Interviewer: The target is a YD repeat-containing protein from Flavobacterium, possibly just one domain of it: MNYKISNQTLFICDTYGNTGRRIADNVSFGTYDDAQKIFLVTSINGKVETRDINGNQIRTITENAIEARFSGTDLIIRKTDGRTEVRDRMGNLKRYL

The starting design is an 88-residue minibinder: NFPGVENMTPDDQFAVLAPMMLEAMRLFKRLDNEPGKLSKAEKKAMTKRKNELLKQAQELRFAWDDARAAAGLGGGPSSQQRQRQQQQ

Backbone model:
Amino acid sequence: MNYKISNQTLFICDTYGNTGRRIADNVSFGTYDDAQKIFLVTSINGKVETRDINGNQIRTITENAIEARFSGTDLIIRKTDGRTEVRDRMGNLKRYL
Amino acid sequence: NFPGVENMTPDDQFAVLAPMMLEAMRLFKRLDNEPGKLSKAEKKAMTKRKNELLKQAQELRFAWDDARAAAGLGGGPSSQQRQRQQQQ
């Protein structure tokens, strides 16, 4: 599945880049896990959340973040204070790196 | 084009990104929380600066990801590369 961020809005798009469904607003970083069909979204205000392919929020993961990425079943989240959290998909803190 | 990106550690990248993201967050919160305390000109300038910072941060992230992929250090082509391709 393809996606893009245009003017801080995360969209699904087709293989030609044509804009499809809006997933989230006020996005600073976003990524997608095709195995689970979920988006991992970092908002401009620092909130990290997961959303489904229809744009519905599944879960708030953490706050005060600037970036969040998948690593297997884990979430790797860089916080505003410089620390890196490893969390599961439910948002439970596993460890700091 | 961002010279030297291929030699940056994750901590080096954070040192560049974090000030940009923190300022964008600050501007966003002022625009969202106190819009009535800002003139039209102030709102326009703050919005423009916020958007510039977020765009620059995104371009840096893409540049770091492209350099990593070219060096064979990361995963293959990613959704981030598709994002960059589609944000022209």

Where do they meet?

Designer: Mostly along the target's strands. The binder's first helix lies against target Ile44, Asn45, Ile66, Arg78 and Thr80. Its second reaches target Gln8, Phe29, Glu67 and Arg69, and its tail meets the target's N-terminal strand. All structures and binding outcomes here are computed estimates, and none has been measured.

Interviewer: Each round changes the incumbent, the best design so far. What do M21T and R82I do?

Designer: They are expected to hurt. Binder Thr21 still touches target Ile66, though with a shorter side chain, while Ile82 loses arginine's hydrogen bond to target Asn2. The binder moves, and its Arg61 lets go of the Ile66 backbone. Either change could be responsible.

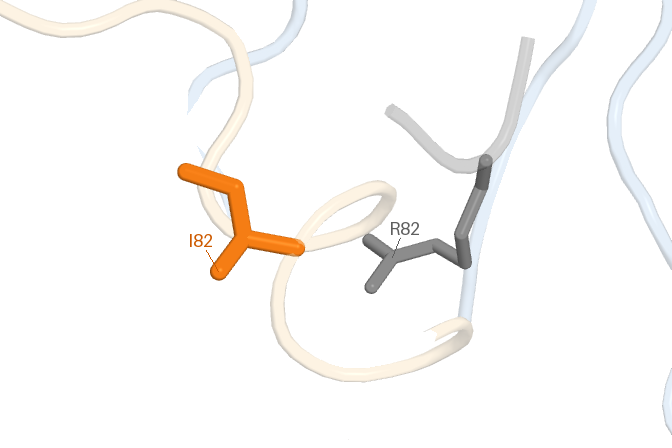
R82I, with the old binder laid onto the new pose and no target residue close enough to draw; close-ups show old side chains gray, new ones orange and target residues blue. The close-ups each come from a single predicted structure, whose polar contacts are dashed; the text follows the consensus of the predictions, so the two can differ.

Interviewer: How about K29L with Q80R?

Designer: The prediction is about level, so the incumbent stays. Binder Lys29 rests against target Asn45, which leucine only grazes, suggesting that this contact matters little. Binder position 80 has no lasting contact either way.

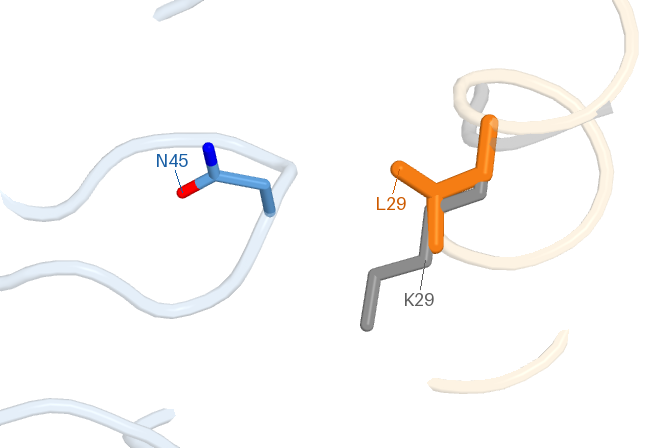
K29L beside target Asn45.

Interviewer: And F28L, N51V and Q83K?

Designer: Predicted affinity decreases sharply. Binder Leu28 keeps target Ile44 and Asn45 but lacks the ring's reach to Asn26. Lys83 gives up glutamine's contact with target Tyr3 and its hydrogen bond to the Gly30 backbone. Position 51 stays marginal, and binder Lys50 loses its bond to target Gln8. The damage may be cumulative.

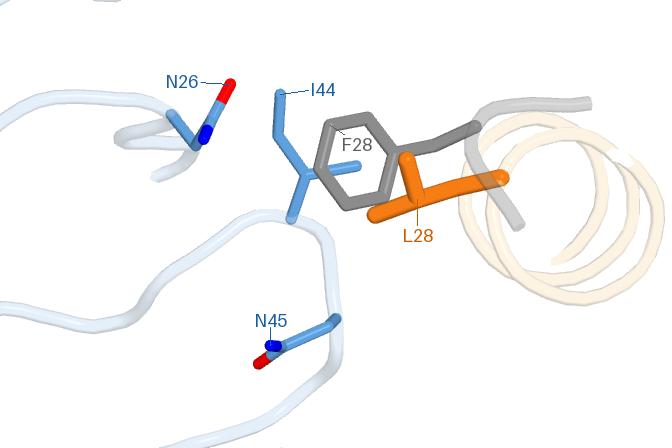
F28L with target Asn26, Ile44 and Asn45.

Interviewer: What happens with R61Q and S79Q?

Designer: Predicted binding is roughly unchanged. Binder Gln61 stays against target Phe29 and replaces the salt bridge to Glu67 with a hydrogen bond, but drops arginine's backbone bonds. Position 79 loses only a faint contact. In the adjusted pose, binder Leu17 reaches target Ile66 and Glu67, and binder Gln58 bonds to the target's Ser28 backbone, perhaps compensating.

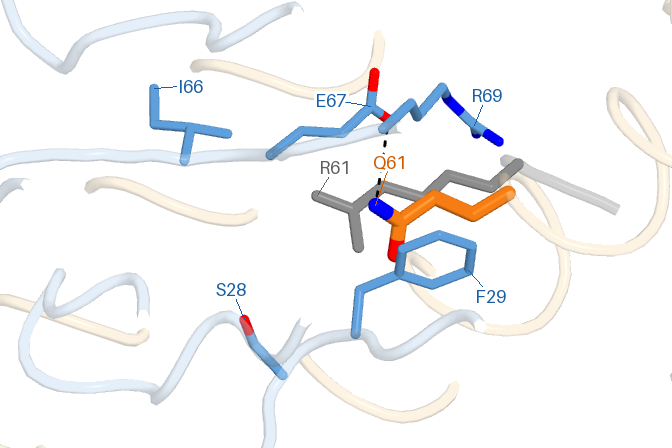
R61Q among target Ser28, Phe29, Ile66, Glu67 and Arg69.

Interviewer: Where do F28N and Q58N land?

Designer: They come out ahead in the prediction and make the new incumbent. Binder Asn28 keeps the ring's contact with target Ile44 and adds a hydrogen bond to Asn45. In the second helix, Gln58 only brushes target Ile5, whereas the shorter Asn58 bonds to the target's Ser28 backbone. Both amides find polar partners, which may explain the gain, though neither is tested alone.

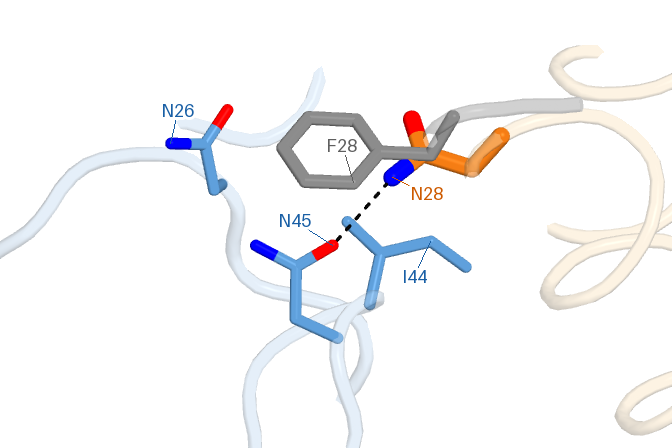
F28N with target Asn26, Ile44 and Asn45.

Interviewer: From that design, what about D32G and R61M?

Designer: The pair is predicted to bind much worse. Binder Met61 still touches target Phe29, but cannot reproduce arginine's salt bridge to Glu67 or hydrogen bond to the Ile66 backbone. Binder Asp32 has only a slight contact to lose, although glycine could also loosen the first helix.

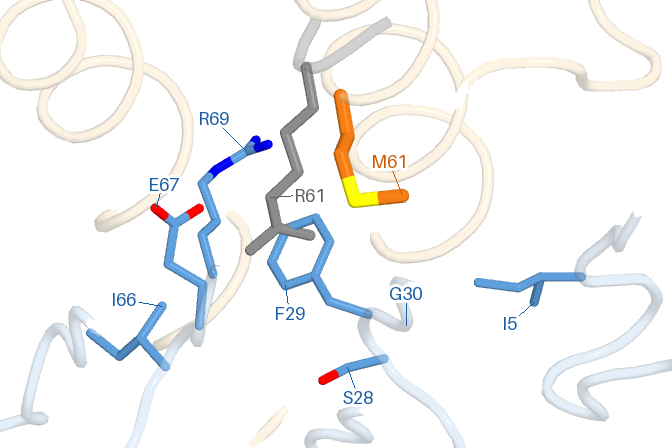
R61M with nearby target residues, including Phe29, Ile66, Glu67 and Arg69.

Interviewer: Suppose R61Q returns, with P77S?

Designer: That is inferior by the score. This time binder Gln61 touches only target Phe29, without the Glu67 hydrogen bond it makes in the earlier design, which may account for the different result. Binder Ser77 also loses proline's light contacts with target Tyr3 and Arg69.

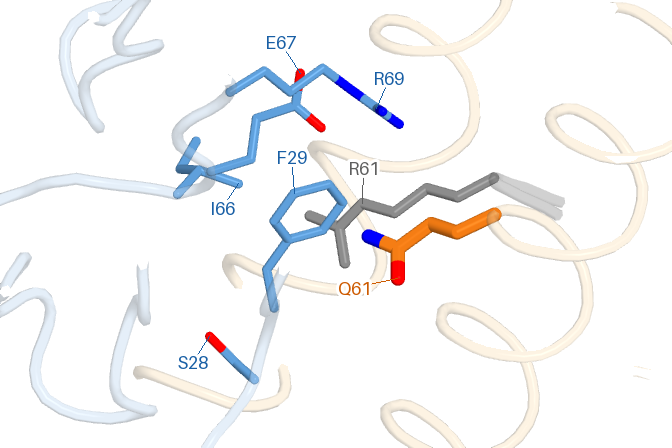
R61Q near target Ser28, Phe29, Ile66, Glu67 and Arg69.

Interviewer: What comes of F14V and Q83S?

Designer: Predicted affinity decreases. Binder Phe14, in the first helix, spans target Ile66 and Arg78. The smaller valine touches Arg78 and Gly82 but misses Ile66, and binder Asp11 loses its salt bridge to Arg78. Meanwhile, binder Ser83 lacks the backbone hydrogen bond that Gln83 makes with target Tyr3, so both ends of the interface give something up.

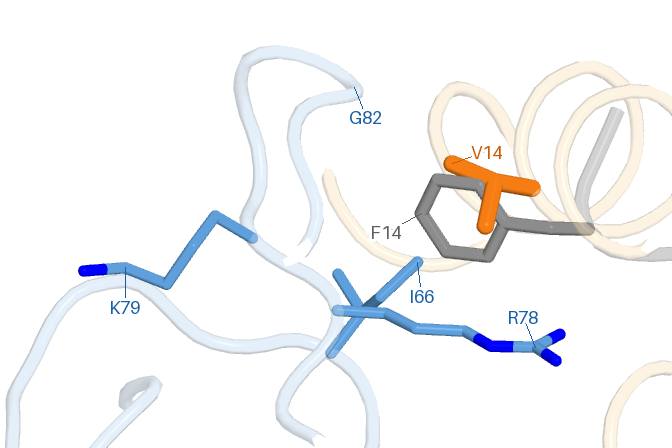
F14V with target Ile66, Arg78, Lys79 and Gly82.

Interviewer: And F14D, L22Y and R82H together?

Designer: They come out far behind in the prediction. Binder Asp14 forms a salt bridge with target Arg78, but binder Asp11 loses its own. Tyr22 bonds to the target's Thr80 backbone, and His82 drops a contact with target Tyr3. Positions 14 and 22 both leave target Ile66, so the new polar bonds seem a poor trade for hydrophobic cover.

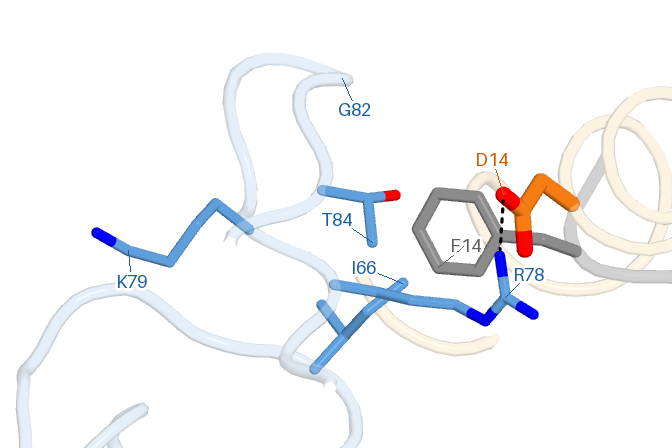
F14D with target Ile66, Arg78, Lys79, Gly82 and Thr84.

Interviewer: How do A18I, A24H and N58I fare?

Designer: They are expected to hurt badly, and the binder cannot be placed reliably. In the incumbent, its Ala18 and Ala24 skim target Ile66 and Ile44, so larger side chains might crowd them. Isoleucine's side chain also cannot make Asn58's bond to the target's Ser28 backbone. Without a dependable structure, these remain guesses.

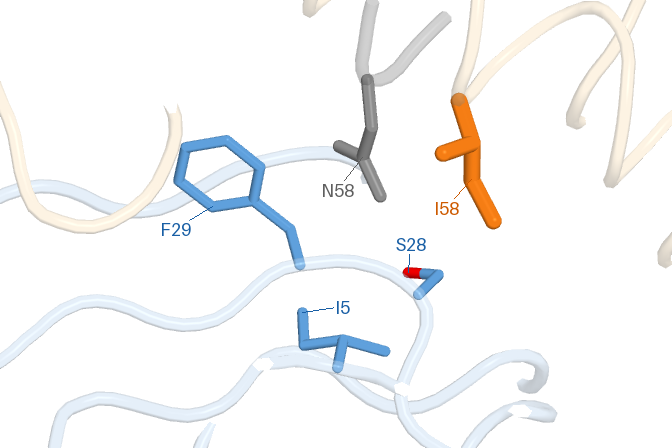
N58I near target Ile5, Ser28 and Phe29.

Interviewer: What about F14A with L22K?

Designer: This design is far inferior by the score. Binder Ala14 retains only target Arg78, and Lys22 bonds to the target's Thr80 backbone while leaving Ile66. Binder Asp11 again loses its salt bridge. That happens with every replacement of Phe14, suggesting that the ring both covers Ile66 and helps position Arg78.

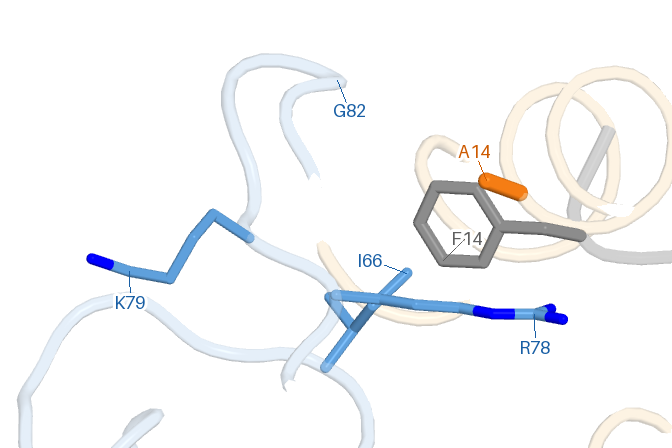
F14A with target Ile66, Arg78, Lys79 and Gly82.

Interviewer: What if N28F accompanies R61M?

Designer: Predicted affinity decreases steeply. The restored binder Phe28 touches target Ile44 and Asn45 without asparagine's hydrogen bond, and Met61 again keeps only target Phe29. Binder Asn58 loses its bond too. Both methionine designs fare badly, consistent with position 61 needing a polar tip, though each carries another change.

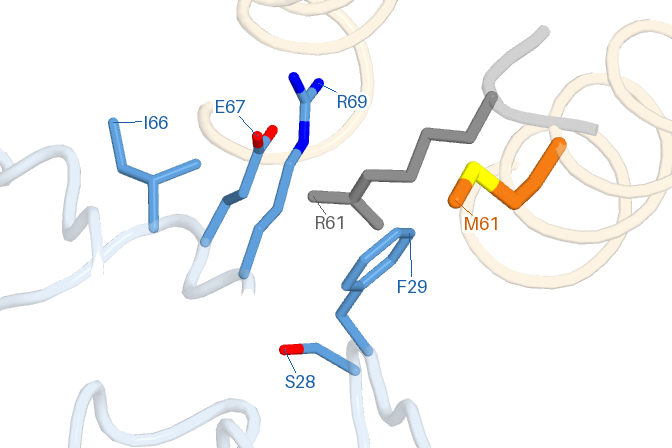
R61M among target Ser28, Phe29, Ile66, Glu67 and Arg69.

Interviewer: And L17V with N28R?

Designer: The result is predicted to bind worse. Binder Arg28 stays beside target Ile44, but its longer side chain bonds to Asn26 instead of Asn45. Binder Val17 loses leucine's faint contact with target Glu67. These modest differences don't clearly explain the decline.

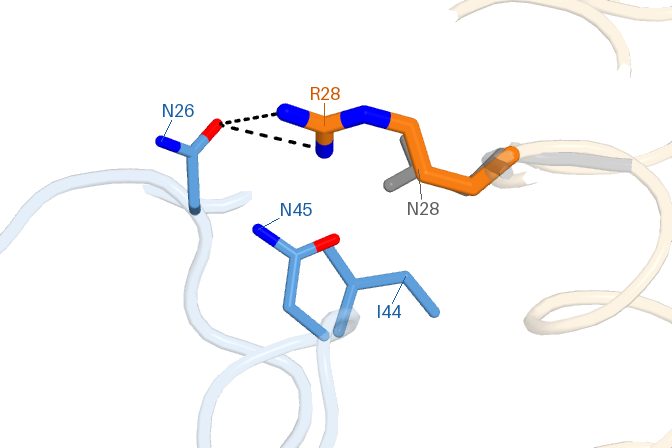
N28R with target Asn26, Ile44 and Asn45.

Interviewer: What is the effect of D32E and Q86A?

Designer: The prediction hardly moves, and the incumbent stands. Binder Asp32 only grazes target Asn45, and Gln86, in the tail, skims target Ile5, Ser6 and Asn7. Neither replacement holds a contact, so these fringe interactions appear dispensable.

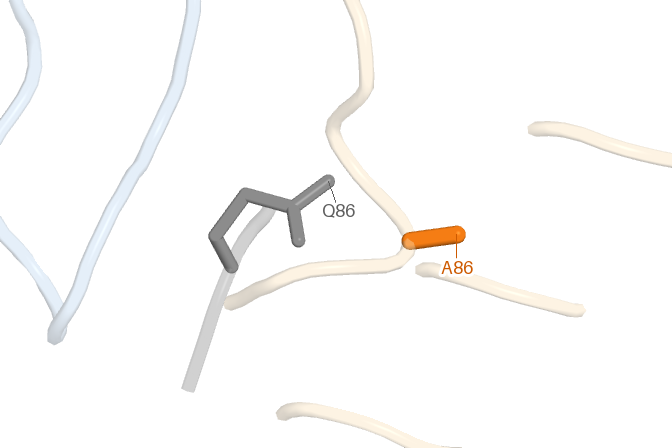
Q86A, with the old binder laid onto the new pose and no target residue close enough to draw.

Interviewer: How do D11A, N28Y and D65E turn out?

Designer: They are expected to hurt greatly. Binder Ala11 cannot pair with target Arg78. Glu65 keeps aspartate's charge yet loses the salt bridge to target Arg69, so length seems to matter as well. Binder Tyr28 touches target Ile44 and Asn45 but makes no hydrogen bond. Any of these losses could contribute.

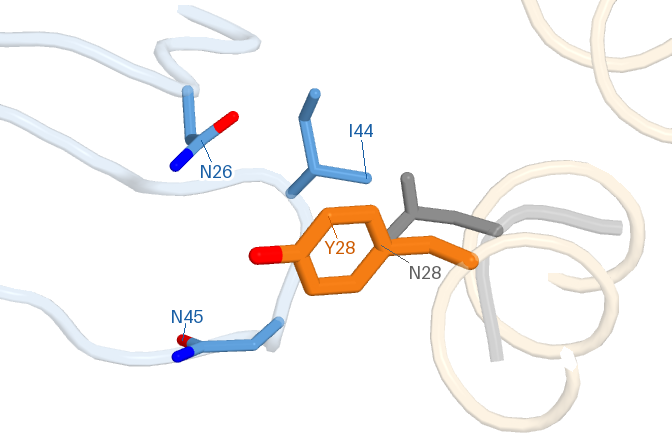
N28Y with target Asn26, Ile44 and Asn45.

Interviewer: And M21E with N28S?

Designer: That pair falls far behind in the prediction, with no trustworthy placement of the binder. Its Met21 normally lies against target Ile66, where burying a charge would probably be costly. Serine at binder position 28 may be too short to reach target Asn45. Neither idea can be checked here.

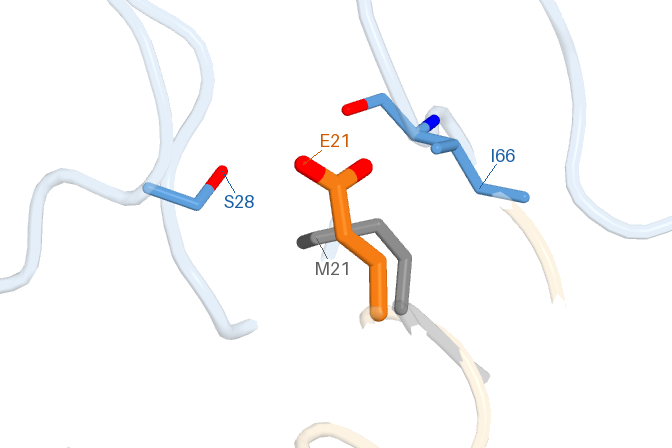
M21E near target Ser28 and Ile66, with the variant laid onto the earlier design's pose.

Interviewer: What do R26E and G76E do?

Designer: Predicted affinity increases, and both join the incumbent. Neither binder position, in the first and third helices respectively, holds a target contact before or after. The binder repositions and its Gln83 leaves target Lys4, but the contacts don't explain the gain. An effect on overall charge or helix stability is possible.

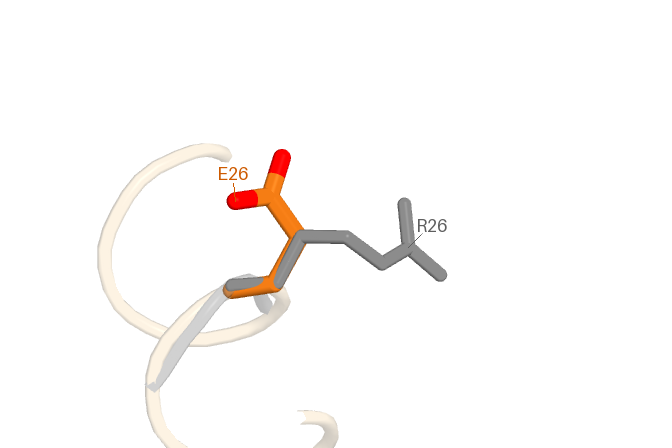
R26E, with no target residue close enough to draw.

Interviewer: On that background, what about L54M, D65H and Q83G?

Designer: They are predicted to bind worse. Binder Met54 keeps leucine's contacts with target Gln8 and Ile44 and adds Ser28, but binder Asn58 loses its bond to that residue's backbone. His65 trades the salt bridge to target Arg69 for a hydrogen bond, and Gly83 gives up a contact with target Thr15. The added contacts apparently fail to offset the losses.

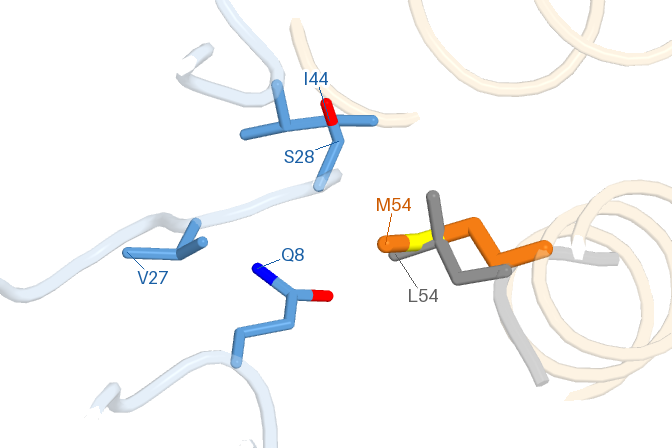
L54M with target Gln8, Val27, Ser28 and Ile44.

Interviewer: And Q13Y, W64Y and P77A?

Designer: These are expected to help, and all are kept. Binder Gln13 has no lasting contact, whereas Tyr13 lies against target Glu67 and hydrogen-bonds to both Glu67 and Arg69, as a ring with a hydroxyl tip can. Binder Tyr64 just brushes Arg69, and position 77 stays clear. As the binder resettles, its Leu17 and Met21 reach target Phe29, though its Arg61 releases the Ile66 backbone. Tyr13 is the likeliest contributor, but it is not isolated.

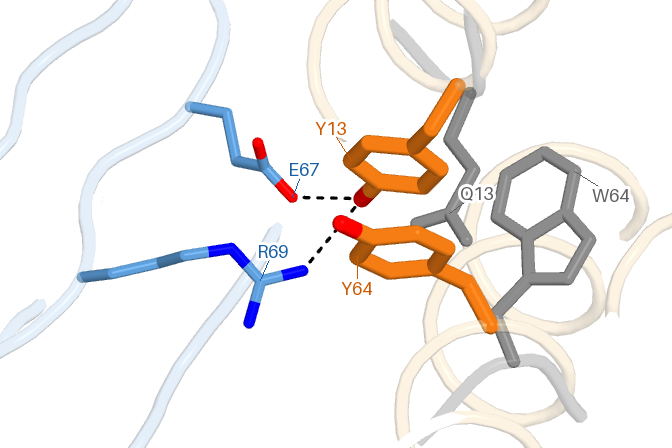
Q13Y and W64Y with target Glu67 and Arg69.

Interviewer: Which design is best overall?

Designer: That last one, which carries Q13Y, R26E, F28N, Q58N, W64Y, G76E and P77A. It is predicted to bind far better than the start, with a confidently modelled interface: NFPGVENMTPDDYFAVLAPMMLEAMELNKRLDNEPGKLSKAEKKAMTKRKNELLKQANELRFAYDDARAAAGLGGEASSQQRQRQQQQ

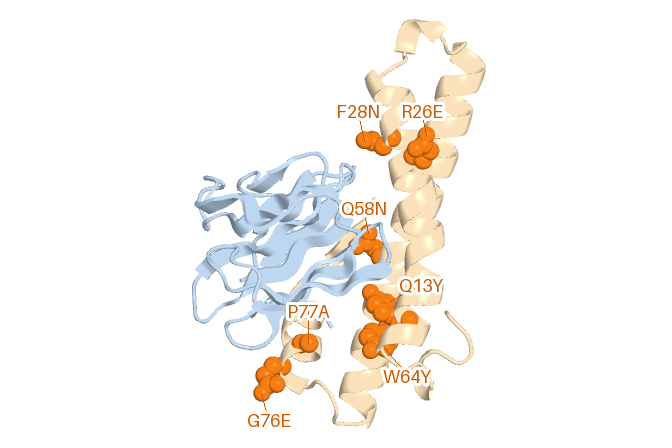
The whole final complex, with the target pale blue, the binder pale orange and side chains that differ from the start as orange spheres.

Interviewer: So what does this target want from a binder?

Designer: The predictions favor hydrophobic cover over target Ile66, Phe29 and Ile44, supplied by binder Phe14, Leu17, Met21, Leu22, Met25 and Leu54. Around that core they favor well-placed polar groups. Binder Asp11 pairs with target Arg78, Arg61 with Glu67, and Asp65 with Arg69, while binder Tyr13 links target Glu67 and Arg69. Asparagine suits binder position 58, bonding to the target's Ser28 backbone. It also suits position 28, beside target Ile44, although its bond to Asn45 is absent from the final model. The tail's contacts vary and offer less guidance.

Since changes always come in groups, the warnings are inferences. The predictions argue against small or charged replacements at binder positions 14, 21 and 22, methionine at 61, replacing the aspartates at 11 and 65, and possibly added bulk at 18 and 24. Above all, they favor polar bonds that add to the cover over target Ile66 without displacing it.